# Antibody Fv variants against a bacterial Ig-like domain-containing protein from Chloroflexota

Target sequence: MPTATVTPVPTATPTPEPTPTSTPRSVTFNLALDFEGIGDESVVRSDTVLLRGRTTPDAIVSVNGVIIPVQADGTFELTLALDPGPNLIEIVASDLDGNSVSSSLAIISIPEDSP

Starting Fv, with heavy (HC) and light (LC) chains each numbered sequentially: VH: QVQLQESGPGLVKPSETLSLTCTVSGGSISSSRYSWGWIRQPPGKGLEWIGSISSSGITKYNPSLKSRVTISVDTSKNQFSLKMNSMTAADTAVYYCARQQLLISSSSRGKWGYYFDYWGQGTLVTVSS VL: QSALTQPPSVSGAPGQRVAISCTGSSAINLDDVFVHWYQQLPRTAPKLLIYGDNRRPSGVPDRFSGSQSGTSASLVITGLQPEDEADYFCQSLDDDTVAIVFGTGTKVTVL

Modelled complex:
């Protein structure tokens, strides 16, 4: 029987160690996704809003399926275009190991000069 | 508020390399919110995007120019730069630098794009024959 | 050749309405990507006029408006003023290559 198609499972996984507060290394992080300034069901009086957030460093972030730039410290910000009424925003943070965390925000826009 | 200014030579000989620098003042080039673009306009003609760079150095180039263009960023000087090899008369143009923003629709349709909200005054680069 | 086509010129008398079309080739689906508009006054740099199809930056008069439907976007100037005489460019994105694309440009003449 050919066994070339069988890949052995690694027998050991390194346990992450606690890191000093200044420089985490070899630590397994929970994938985080936090927002600043706006939250679910926020009401805004404009047709745009600044989305500001923070994720785990080196994570990849997408907003409504669009990958966005993330700073080395995990912070990000971008402008969201809003339609009048409720707007659904889906944010996903992913790491290179395939883990992900997601958040869905509903932002209600009542622009001042909306018809 | 934020201002962008192009600098570099106004005259380049054919086959030589153009080198331009854009200095940003009144704002930080290191923000993840923005990318930084180069656009050119031959006299009397339309606008052509050359390429853009993020504050972390990730670049995108116009496919038609990619083989001869390099864009770089220097966050310590609040500057970004353009190098374009193998210049010809067809490259004679006004060269602009501009700040680029990402816009994403919050609706379920997922519409998106980039726009340039602040532009430099432009610098004319002539390629003498 | 540009993937966004505009009429080369349009004209109108002061107070009139003019419209400038911006039509995407098959490579650009304007239902998936925003259209932005720039005004370029004579011998000056382009200035952002409309972004996100129909949004006006601060300081842009409400007589400028934008819309998008299907493969086409439109910039409308109502109440045309002499200072509106300029070149106007649409701009969008080829979302397959992530290449930024400008339209061919339209000269607006005020009669």
């Amino acid at each position: 029987m050919p066994t070339a198609t069988v890949t052995p499972v690694p027998t050991a996984t390194p346990t992450p160690e606690p890191t000093p507060t200044s420089t985490p290394r070899s630590v397994t992080f929970n994938l985080a996704l936090d927002f600043e300034g706006i939250g679910d069901e926020s009401v805004v009086r404009s047709d745009t809003v600044l989305l500001r957030g923070r994720t785990t460093p080196d994570a990849i972030v997408s907003v409504n399926g669009v990958i966005i730039p993330v700073q080395a410290d995990g912070t990000f910000e971008l402008t969201l275009a809003l339609d009048p009424g409720p707007n659904l925003i889906e944010i996903v943070a992913s790491d290179l190991d395939g883990n992900s965390v997601s958040s869905s925000l509903a932002i209600i826009s009542i622009p001042e000069d909306s018809p | 508020q934020v201002q962008l200014q192009e600098s570099g030579p106004g005259l380049v000989k054919p086959s030589e390399t153009l080198s331009l620098t854009c200095t940003v003042s009144g704002g930080s080039i290191s923000s993840s919110r923005y990318s930084w673009g180069w656009i050119r306009q031959p006299p009397g003609k339309g606008l052509e995007w050359i390429g853009s760079i993020s504050s972390s150095g990730i670049t995108k180039y116009n496919p038609s120019l990619k083989s001869r263009v390099t864009i770089s960023v220097d966050t310590s000087k609040n500057q970004f730069s353009l190098k374009m090899n193998s210049m010809t008369a067809a490259d004679t143009a006004v060269y602009y630098c501009a700040r680029q923003q990402l816009l994403i629709s919050s609706s379920s349709r997922g519409k998106w794009g980039y726009y340039f909200d602040y532009w430099g005054q432009g610098t004319l680069v002539t390629v003498s024959s | 050749q540009s993937a966004l086509t505009q009429p080369p010129s349009v004209s109108g008398a002061p107070g009139q309405r003019v419209a400038i079309s911006c039509t995407g080739s098959s490579a650009i689906n304007l239902d998936d990507v925003f259209v932005h508009w720039y005004q370029q006054l004579p011998r000056t740099a382009p200035k952002l006029l409309i972004y996100g199809d129909n949004r006006r930056p601060s300081g842009v008069p409400d007589r400028f408006s934008g819309s998008q439907s299907g493969t086409s976007a439109s910039l409308v100037i109502t109440g045309l003023q002499p200072e509106d005489e300029a070149d106007y460019f649409c701009q969008s994105l080829d979302d397959d290559t992530v290449a930024i694309v400008f339209g061919t440009g339209t000269k607006v003449t005020v009669l």

All structures and binding outcomes described here were computed rather than measured.

## Trial 1: HC R33Y/I104V/S106V

HC R33Y/I104V/S106V was predicted to be deleterious relative to the starting design, which remained the template. In CDR-H1, HC Y33 lay against target L50 and E77, as arginine had. In CDR-H3, HC V104 exchanged contact with target V63 for L80, while HC V106 lacked the serine's hydrogen bond to target N87. HC L102 also left target I68. The cost could not be assigned to any one edit.

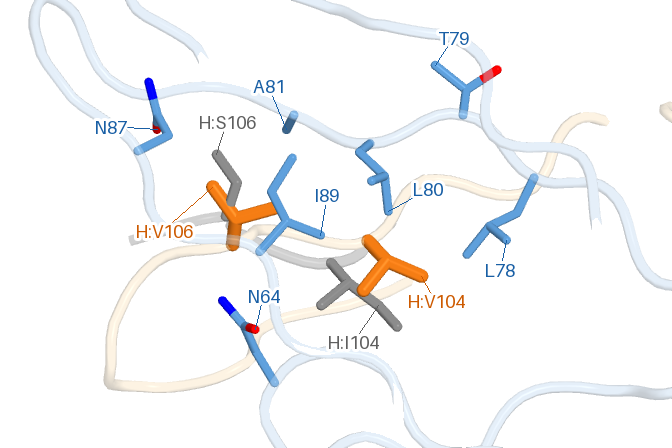
HC S106V and I104V near target N64, L78–A81, N87 and I89, with old side chains gray, new ones orange and target residues blue. Only one of the repeated predictions is pictured each time, with dashes for its possible hydrogen bonds; the description keeps to bonds found in a majority of the models.

## Trial 2: HC S105T/S106P

HC S105T/S106P was expected to reduce affinity and was not retained. The template's serines made backbone hydrogen bonds, HC S105 to target N64 and HC S106 to target A81, whereas the variant could not be placed reliably. Proline lacks an amide hydrogen and restricts the backbone, which may have disrupted this pairing, although threonine could also have contributed.

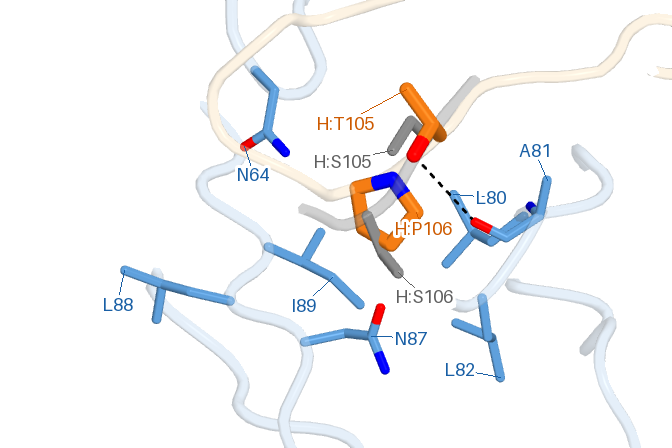
HC S106P and S105T with target N64, L80–L82 and N87–I89.

## Trial 3: HC S106G/G110N

HC S106G/G110N was predicted to be strongly beneficial and became the template. HC G106 gave up the serine's contacts with target L82, N87 and I89, but kept its backbone pairing with target A81 and extended it to L88. Position 110 went from grazing target N64 and V66 to grazing N64 alone. Glycine's flexibility may have let CDR-H3 fit the target backbone better, but the edits were not separated.

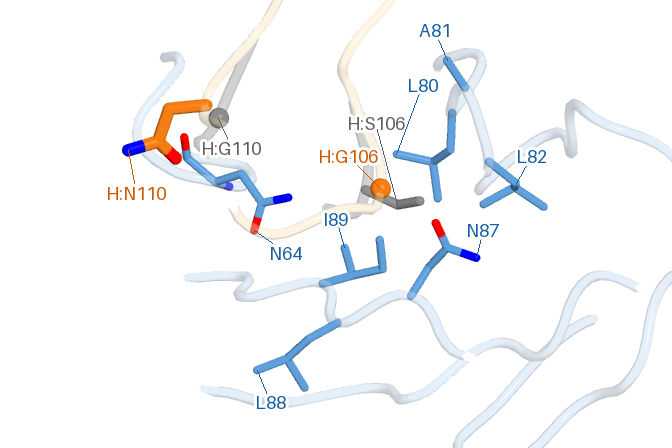
HC S106G and G110N with target N64, L80–L82 and N87–I89.

## Trial 4: HC L103Y with LC R55E

Combining HC L103Y with LC R55E was computed to be highly unfavorable, and the template was kept. HC L103 had rested on target T79 and A81. LC R55, in CDR-L2, had formed a salt bridge with target D47 and hydrogen bonds to the backbone of target D47 and L82. The variant had no dependable binding mode, perhaps because glutamate repelled the aspartate or tyrosine crowded the strand.

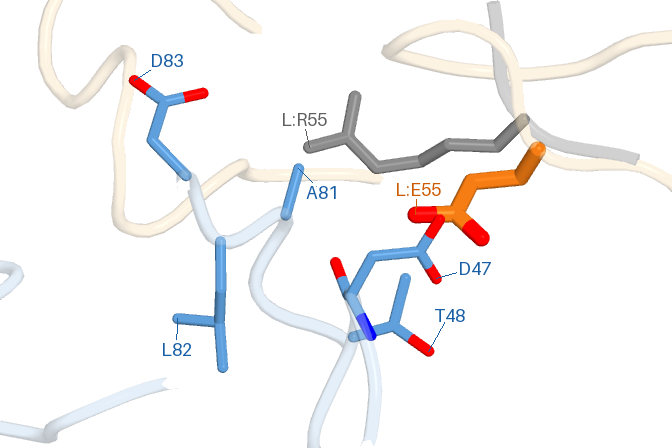
LC R55E, superposed on the template's pose, with target D47, T48 and A81–D83.

## Trial 5: HC I104V with LC F34L/R55K

HC I104V with LC F34L/R55K was expected to enhance affinity, and all three edits entered the template. HC V104 preserved backbone pairing with target T79 and A81 and packed against target V66, L78 and L80 rather than V63, V66 and L78. In CDR-L1, LC L34 lost the phenylalanine's contact with target A81. LC K55 stayed beside target D47, without the salt bridge, and still bonded to the target L82 backbone. The bond from HC G106 to target L88 also disappeared. These contacts did not readily explain the gain.

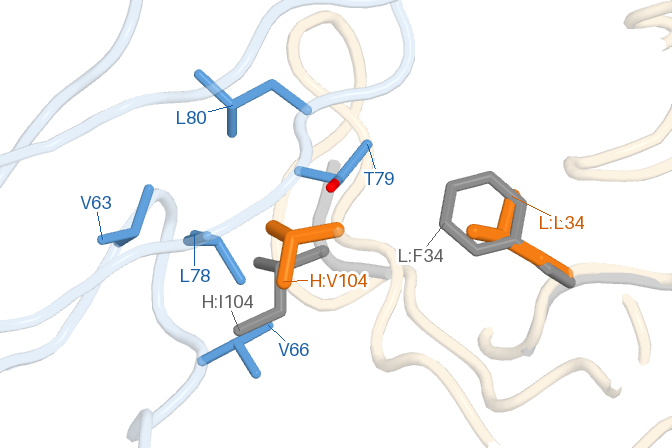
HC I104V and LC F34L with target V63, V66 and L78–L80, the earlier binder superposed on the variant's pose.

## Trial 6: HC I58M/V104H/N110H

A large loss of affinity was predicted for HC I58M/V104H/N110H, which was discarded. No credible complex emerged. HC I58, in CDR-H2, had made no consistent target contact, and HC N110 had paired with the backbone of target N64. HC V104 had sat among aliphatic target side chains, making the larger, polar histidine there a plausible but unproven cause.

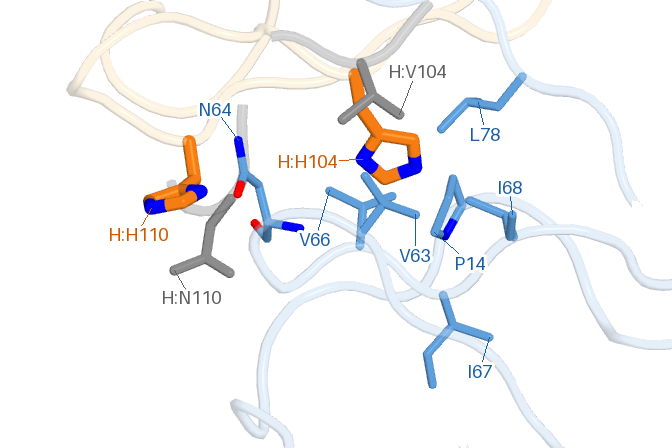
HC V104H and N110H, superposed on the template's pose, with target P14, V63, N64, V66–I68 and L78.

## Trial 7: HC S32K/L103F

HC S32K/L103F was predicted to be strongly deleterious and was set aside. HC S32 had touched target Q71, and HC L103 target T79 and A81, but the variant's position was uncertain. As in trial 4, an aromatic ring may have fitted poorly at HC 103, though a second edit again confounded the comparison.

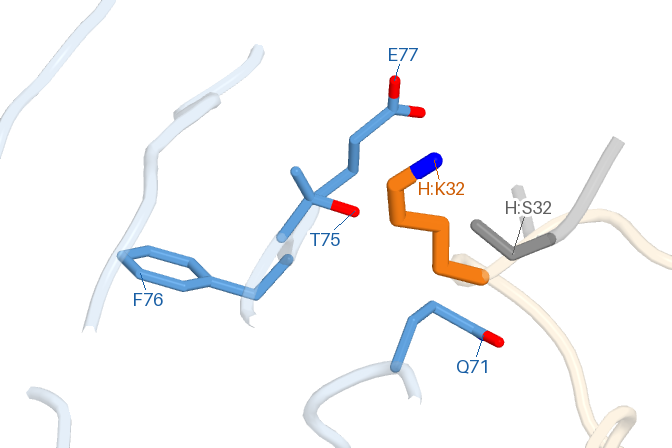
HC S32K with target Q71 and T75–E77.

## Trial 8: HC L102P

The single edit HC L102P was computed to be highly unfavorable, leaving the template unchanged. Leucine had made hydrophobic contact with target I68 and L78, whereas the proline variant did not dock convincingly. Proline probably removed this packing and may have distorted the neighboring segment that paired with the target strand.

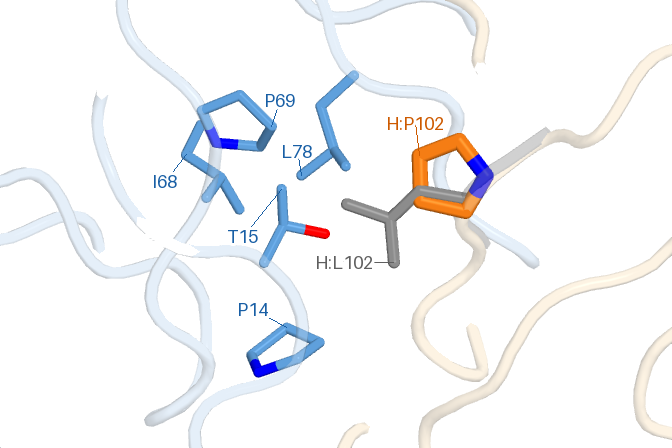
HC L102P, superposed on the template's pose, with target P14, T15, I68, P69 and L78.

## Trial 9: HC S105I

HC S105I was expected to reduce affinity sharply and was rejected. Serine had bonded through its backbone to target N64. The variant adopted a different pose, in which isoleucine made no persistent target contact. Together with the threonine variant in trial 2, this suggested that a β-branched side chain suited this part of the loop poorly.

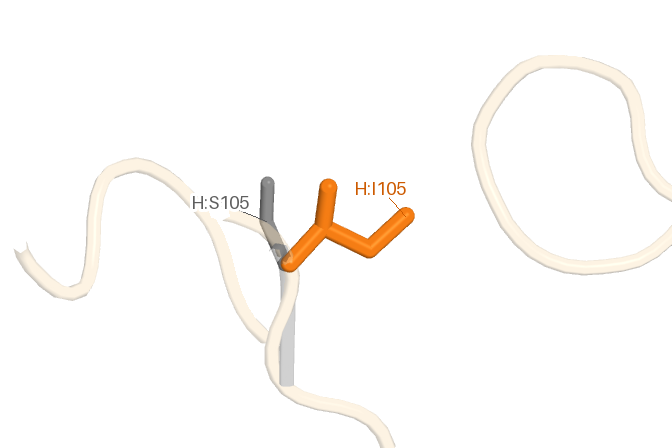
HC S105I, with the template superposed on the variant's pose and no target residues drawn.

## Trial 10: HC V104I/G106P

For HC V104I/G106P, the predicted effect was strongly deleterious, and the template stood. The pose shifted, and HC I104 regained target V63 but lost L80 and the backbone pairing with T79. HC P106 touched target I89 in place of glycine's backbone bonds to target N64 and A81, and HC S105 also released target N64. Because isoleucine had supported the full pairing in earlier templates, proline was the likelier cause.

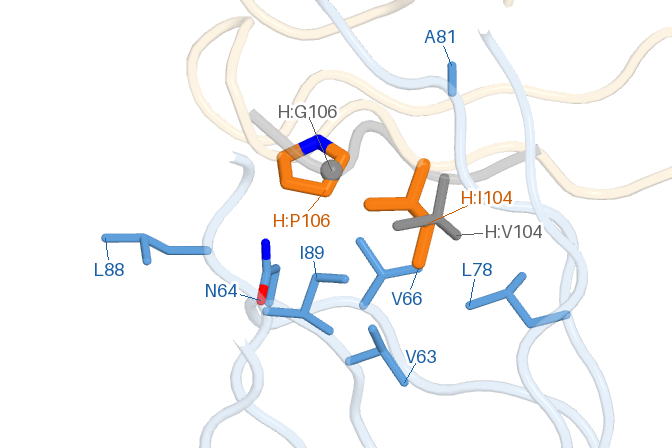
HC V104I and G106P with target V63, N64, V66, L78, A81, L88 and I89.

## Trial 11: HC W112R

HC W112R was predicted to be beneficial and was carried into the template. Arginine lay against target V66, as tryptophan had, so the new contacts arose elsewhere. HC R33 formed a salt bridge with target E77, the HC S32 backbone bonded to target Q71, and HC V104 reached target V63. The more flexible side chain may have let the Fv settle closer, and its positive charge may have suited this acidic target.

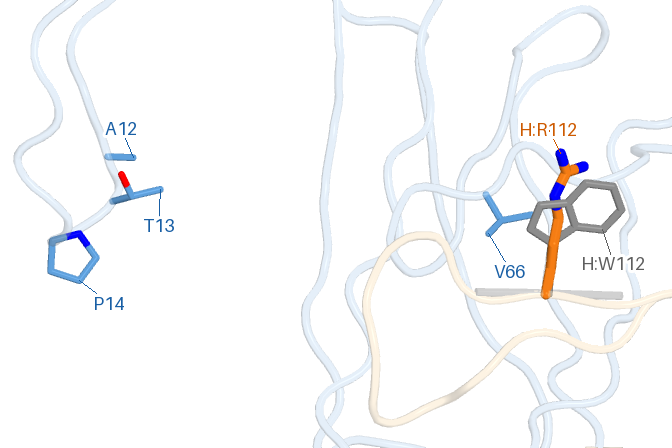
HC W112R with target A12–P14 and V66.

## Trial 12: HC R33K with LC K55E

HC R33K with LC K55E was computed to be markedly unfavorable and was dropped. HC R33 had contacted target L50 and paired with target E77, while LC K55 had contacted target D47, T48, A81 and the L82 backbone. No reliable pose remained. Since HC R33K conserved charge, placing glutamate beside target D47 seemed the more probable cause.

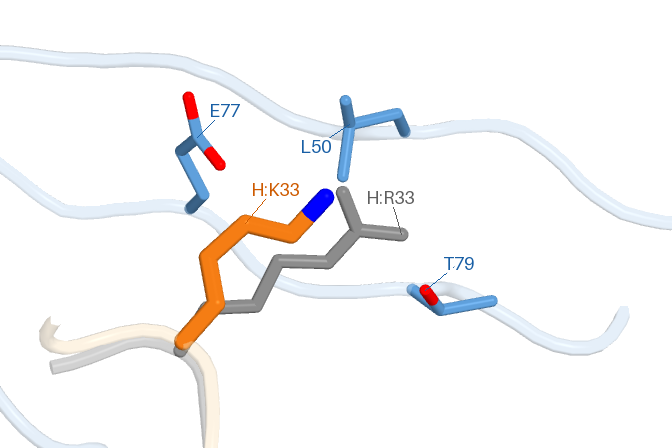
HC R33K, superposed on the template's pose, with target L50, E77 and T79.

## Trial 13: HC S31N/R109A

Reduced affinity was expected for HC S31N/R109A, so the template was retained. HC N31 lost the serine's marginal contact with target Q71. HC A109 only brushed target N64, where arginine had packed against it and formed a salt bridge with target E90. HC R33 gained a hydrogen bond to target T79, but HC S32 lost its bond to target Q71. Removal of the charge pair offered the simplest explanation.

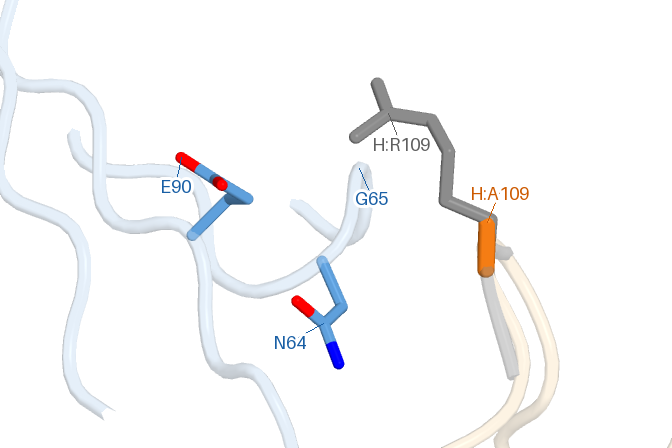
HC R109A with target N64, G65 and E90.

## Trial 14: HC L102F/V104L with LC K55E

HC L102F/V104L with LC K55E was predicted to be highly deleterious and was not adopted. The model could not settle on a complex. The HC edits enlarged side chains that had shared the hydrophobic surface around target L78, and the LC edit again reversed the charge near target D47. Either crowding or repulsion could have been responsible.

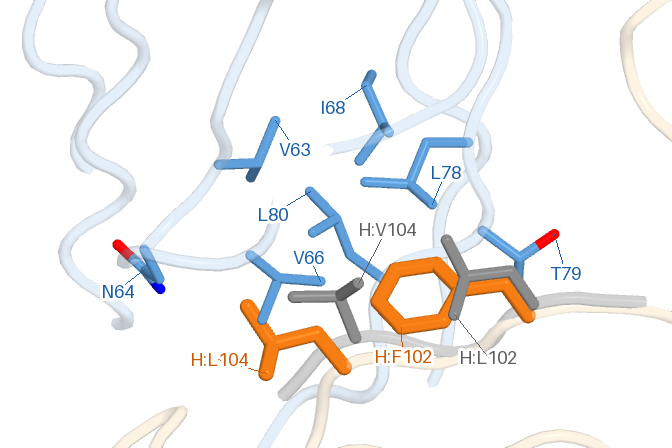
HC V104L and L102F, superposed on the template's pose, with target V63, N64, V66, I68 and L78–L80.

## Trial 15: HC V104L/N110V

HC V104L/N110V was expected to reduce affinity substantially, and the template was unchanged. HC L104 kept the strand pairing but lost target V63 and L80, while HC V110 packed against target N64 instead of bonding to its backbone. HC L102 left target I68 and HC R109 left target N64, although LC K55 gained a salt bridge with target D47. Leucine may have fitted less well than the β-branched residues, but its effect was not isolated.

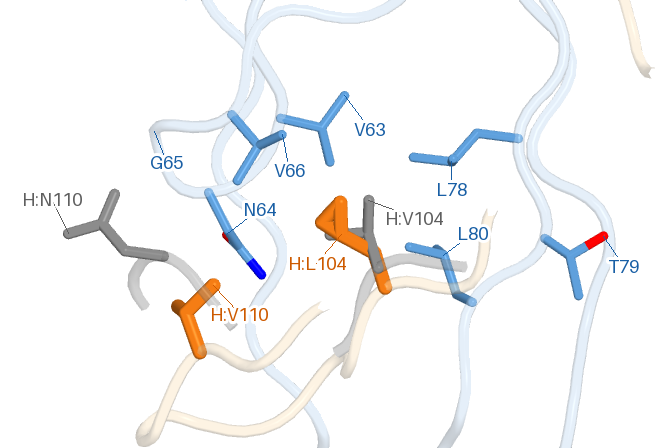
HC V104L and N110V with target V63–V66 and L78–L80.

## Trial 16: HC R33M/L103A

HC R33M/L103A was computed to be strongly unfavorable and was not kept. The variant lacked a trustworthy pose. Methionine could not reproduce the salt bridge to target E77, and alanine offered little surface to cover target T79 and A81, so either edit may have contributed.

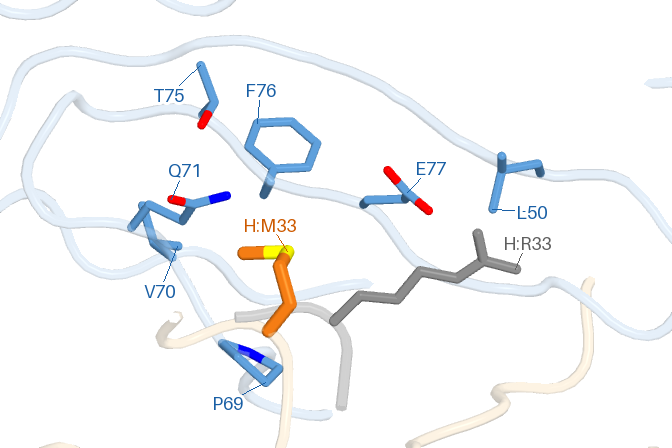
HC R33M with target L50, P69–Q71 and T75–E77.

## Final design and target preferences

The best design, from trial 11, carried HC I104V/S106G/G110N/W112R and LC F34L/R55K. It had a confidently modelled interface and was predicted to bind far better than the starting Fv.

Final sequence: VH: QVQLQESGPGLVKPSETLSLTCTVSGGSISSSRYSWGWIRQPPGKGLEWIGSISSSGITKYNPSLKSRVTISVDTSKNQFSLKMNSMTAADTAVYYCARQQLLVSGSSRNKRGYYFDYWGQGTLVTVSS VL: QSALTQPPSVSGAPGQRVAISCTGSSAINLDDVLVHWYQQLPRTAPKLLIYGDNKRPSGVPDRFSGSQSGTSASLVITGLQPEDEADYFCQSLDDDTVAIVFGTGTKVTVL

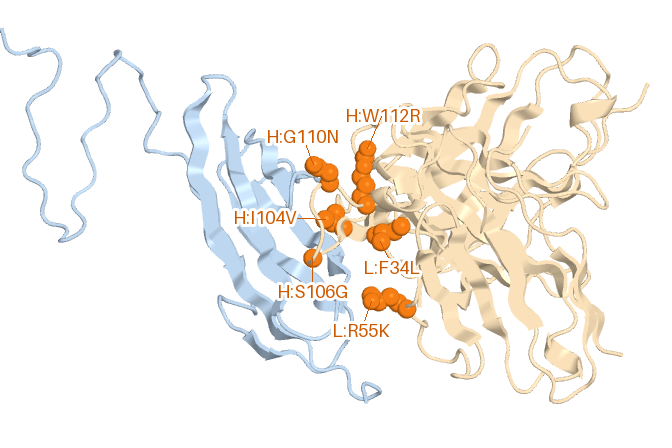
The whole final complex, with the target pale blue, the binder pale orange and side chains that differ from the start as orange spheres.

The predictions favored a CDR-H3 whose backbone paired with the target strand at T79 and A81, through HC 104 and 106, and with target N64, through HC 105 and 110. Valine or isoleucine at HC 104 suited the hydrophobic patch of target V63, V66, L78 and L80, flanked by leucines at HC 102 and 103. Serine at HC 105, glycine at HC 106 and asparagine at HC 110 completed the preferred loop.

Around this core, the models favored positive side chains: HC R33 at target E77, HC R109 at target E90, and lysine or arginine at LC 55 near target D47. Arginine was also preferred to tryptophan at HC 112, beside target V66.

The clearest edits to avoid were proline at HC 102 and isoleucine at HC 105, each tested alone. Proline at HC 106, aromatics or alanine at HC 103, histidine or leucine at HC 104, and glutamate at LC 55 were also disfavored, although only in combination with other edits.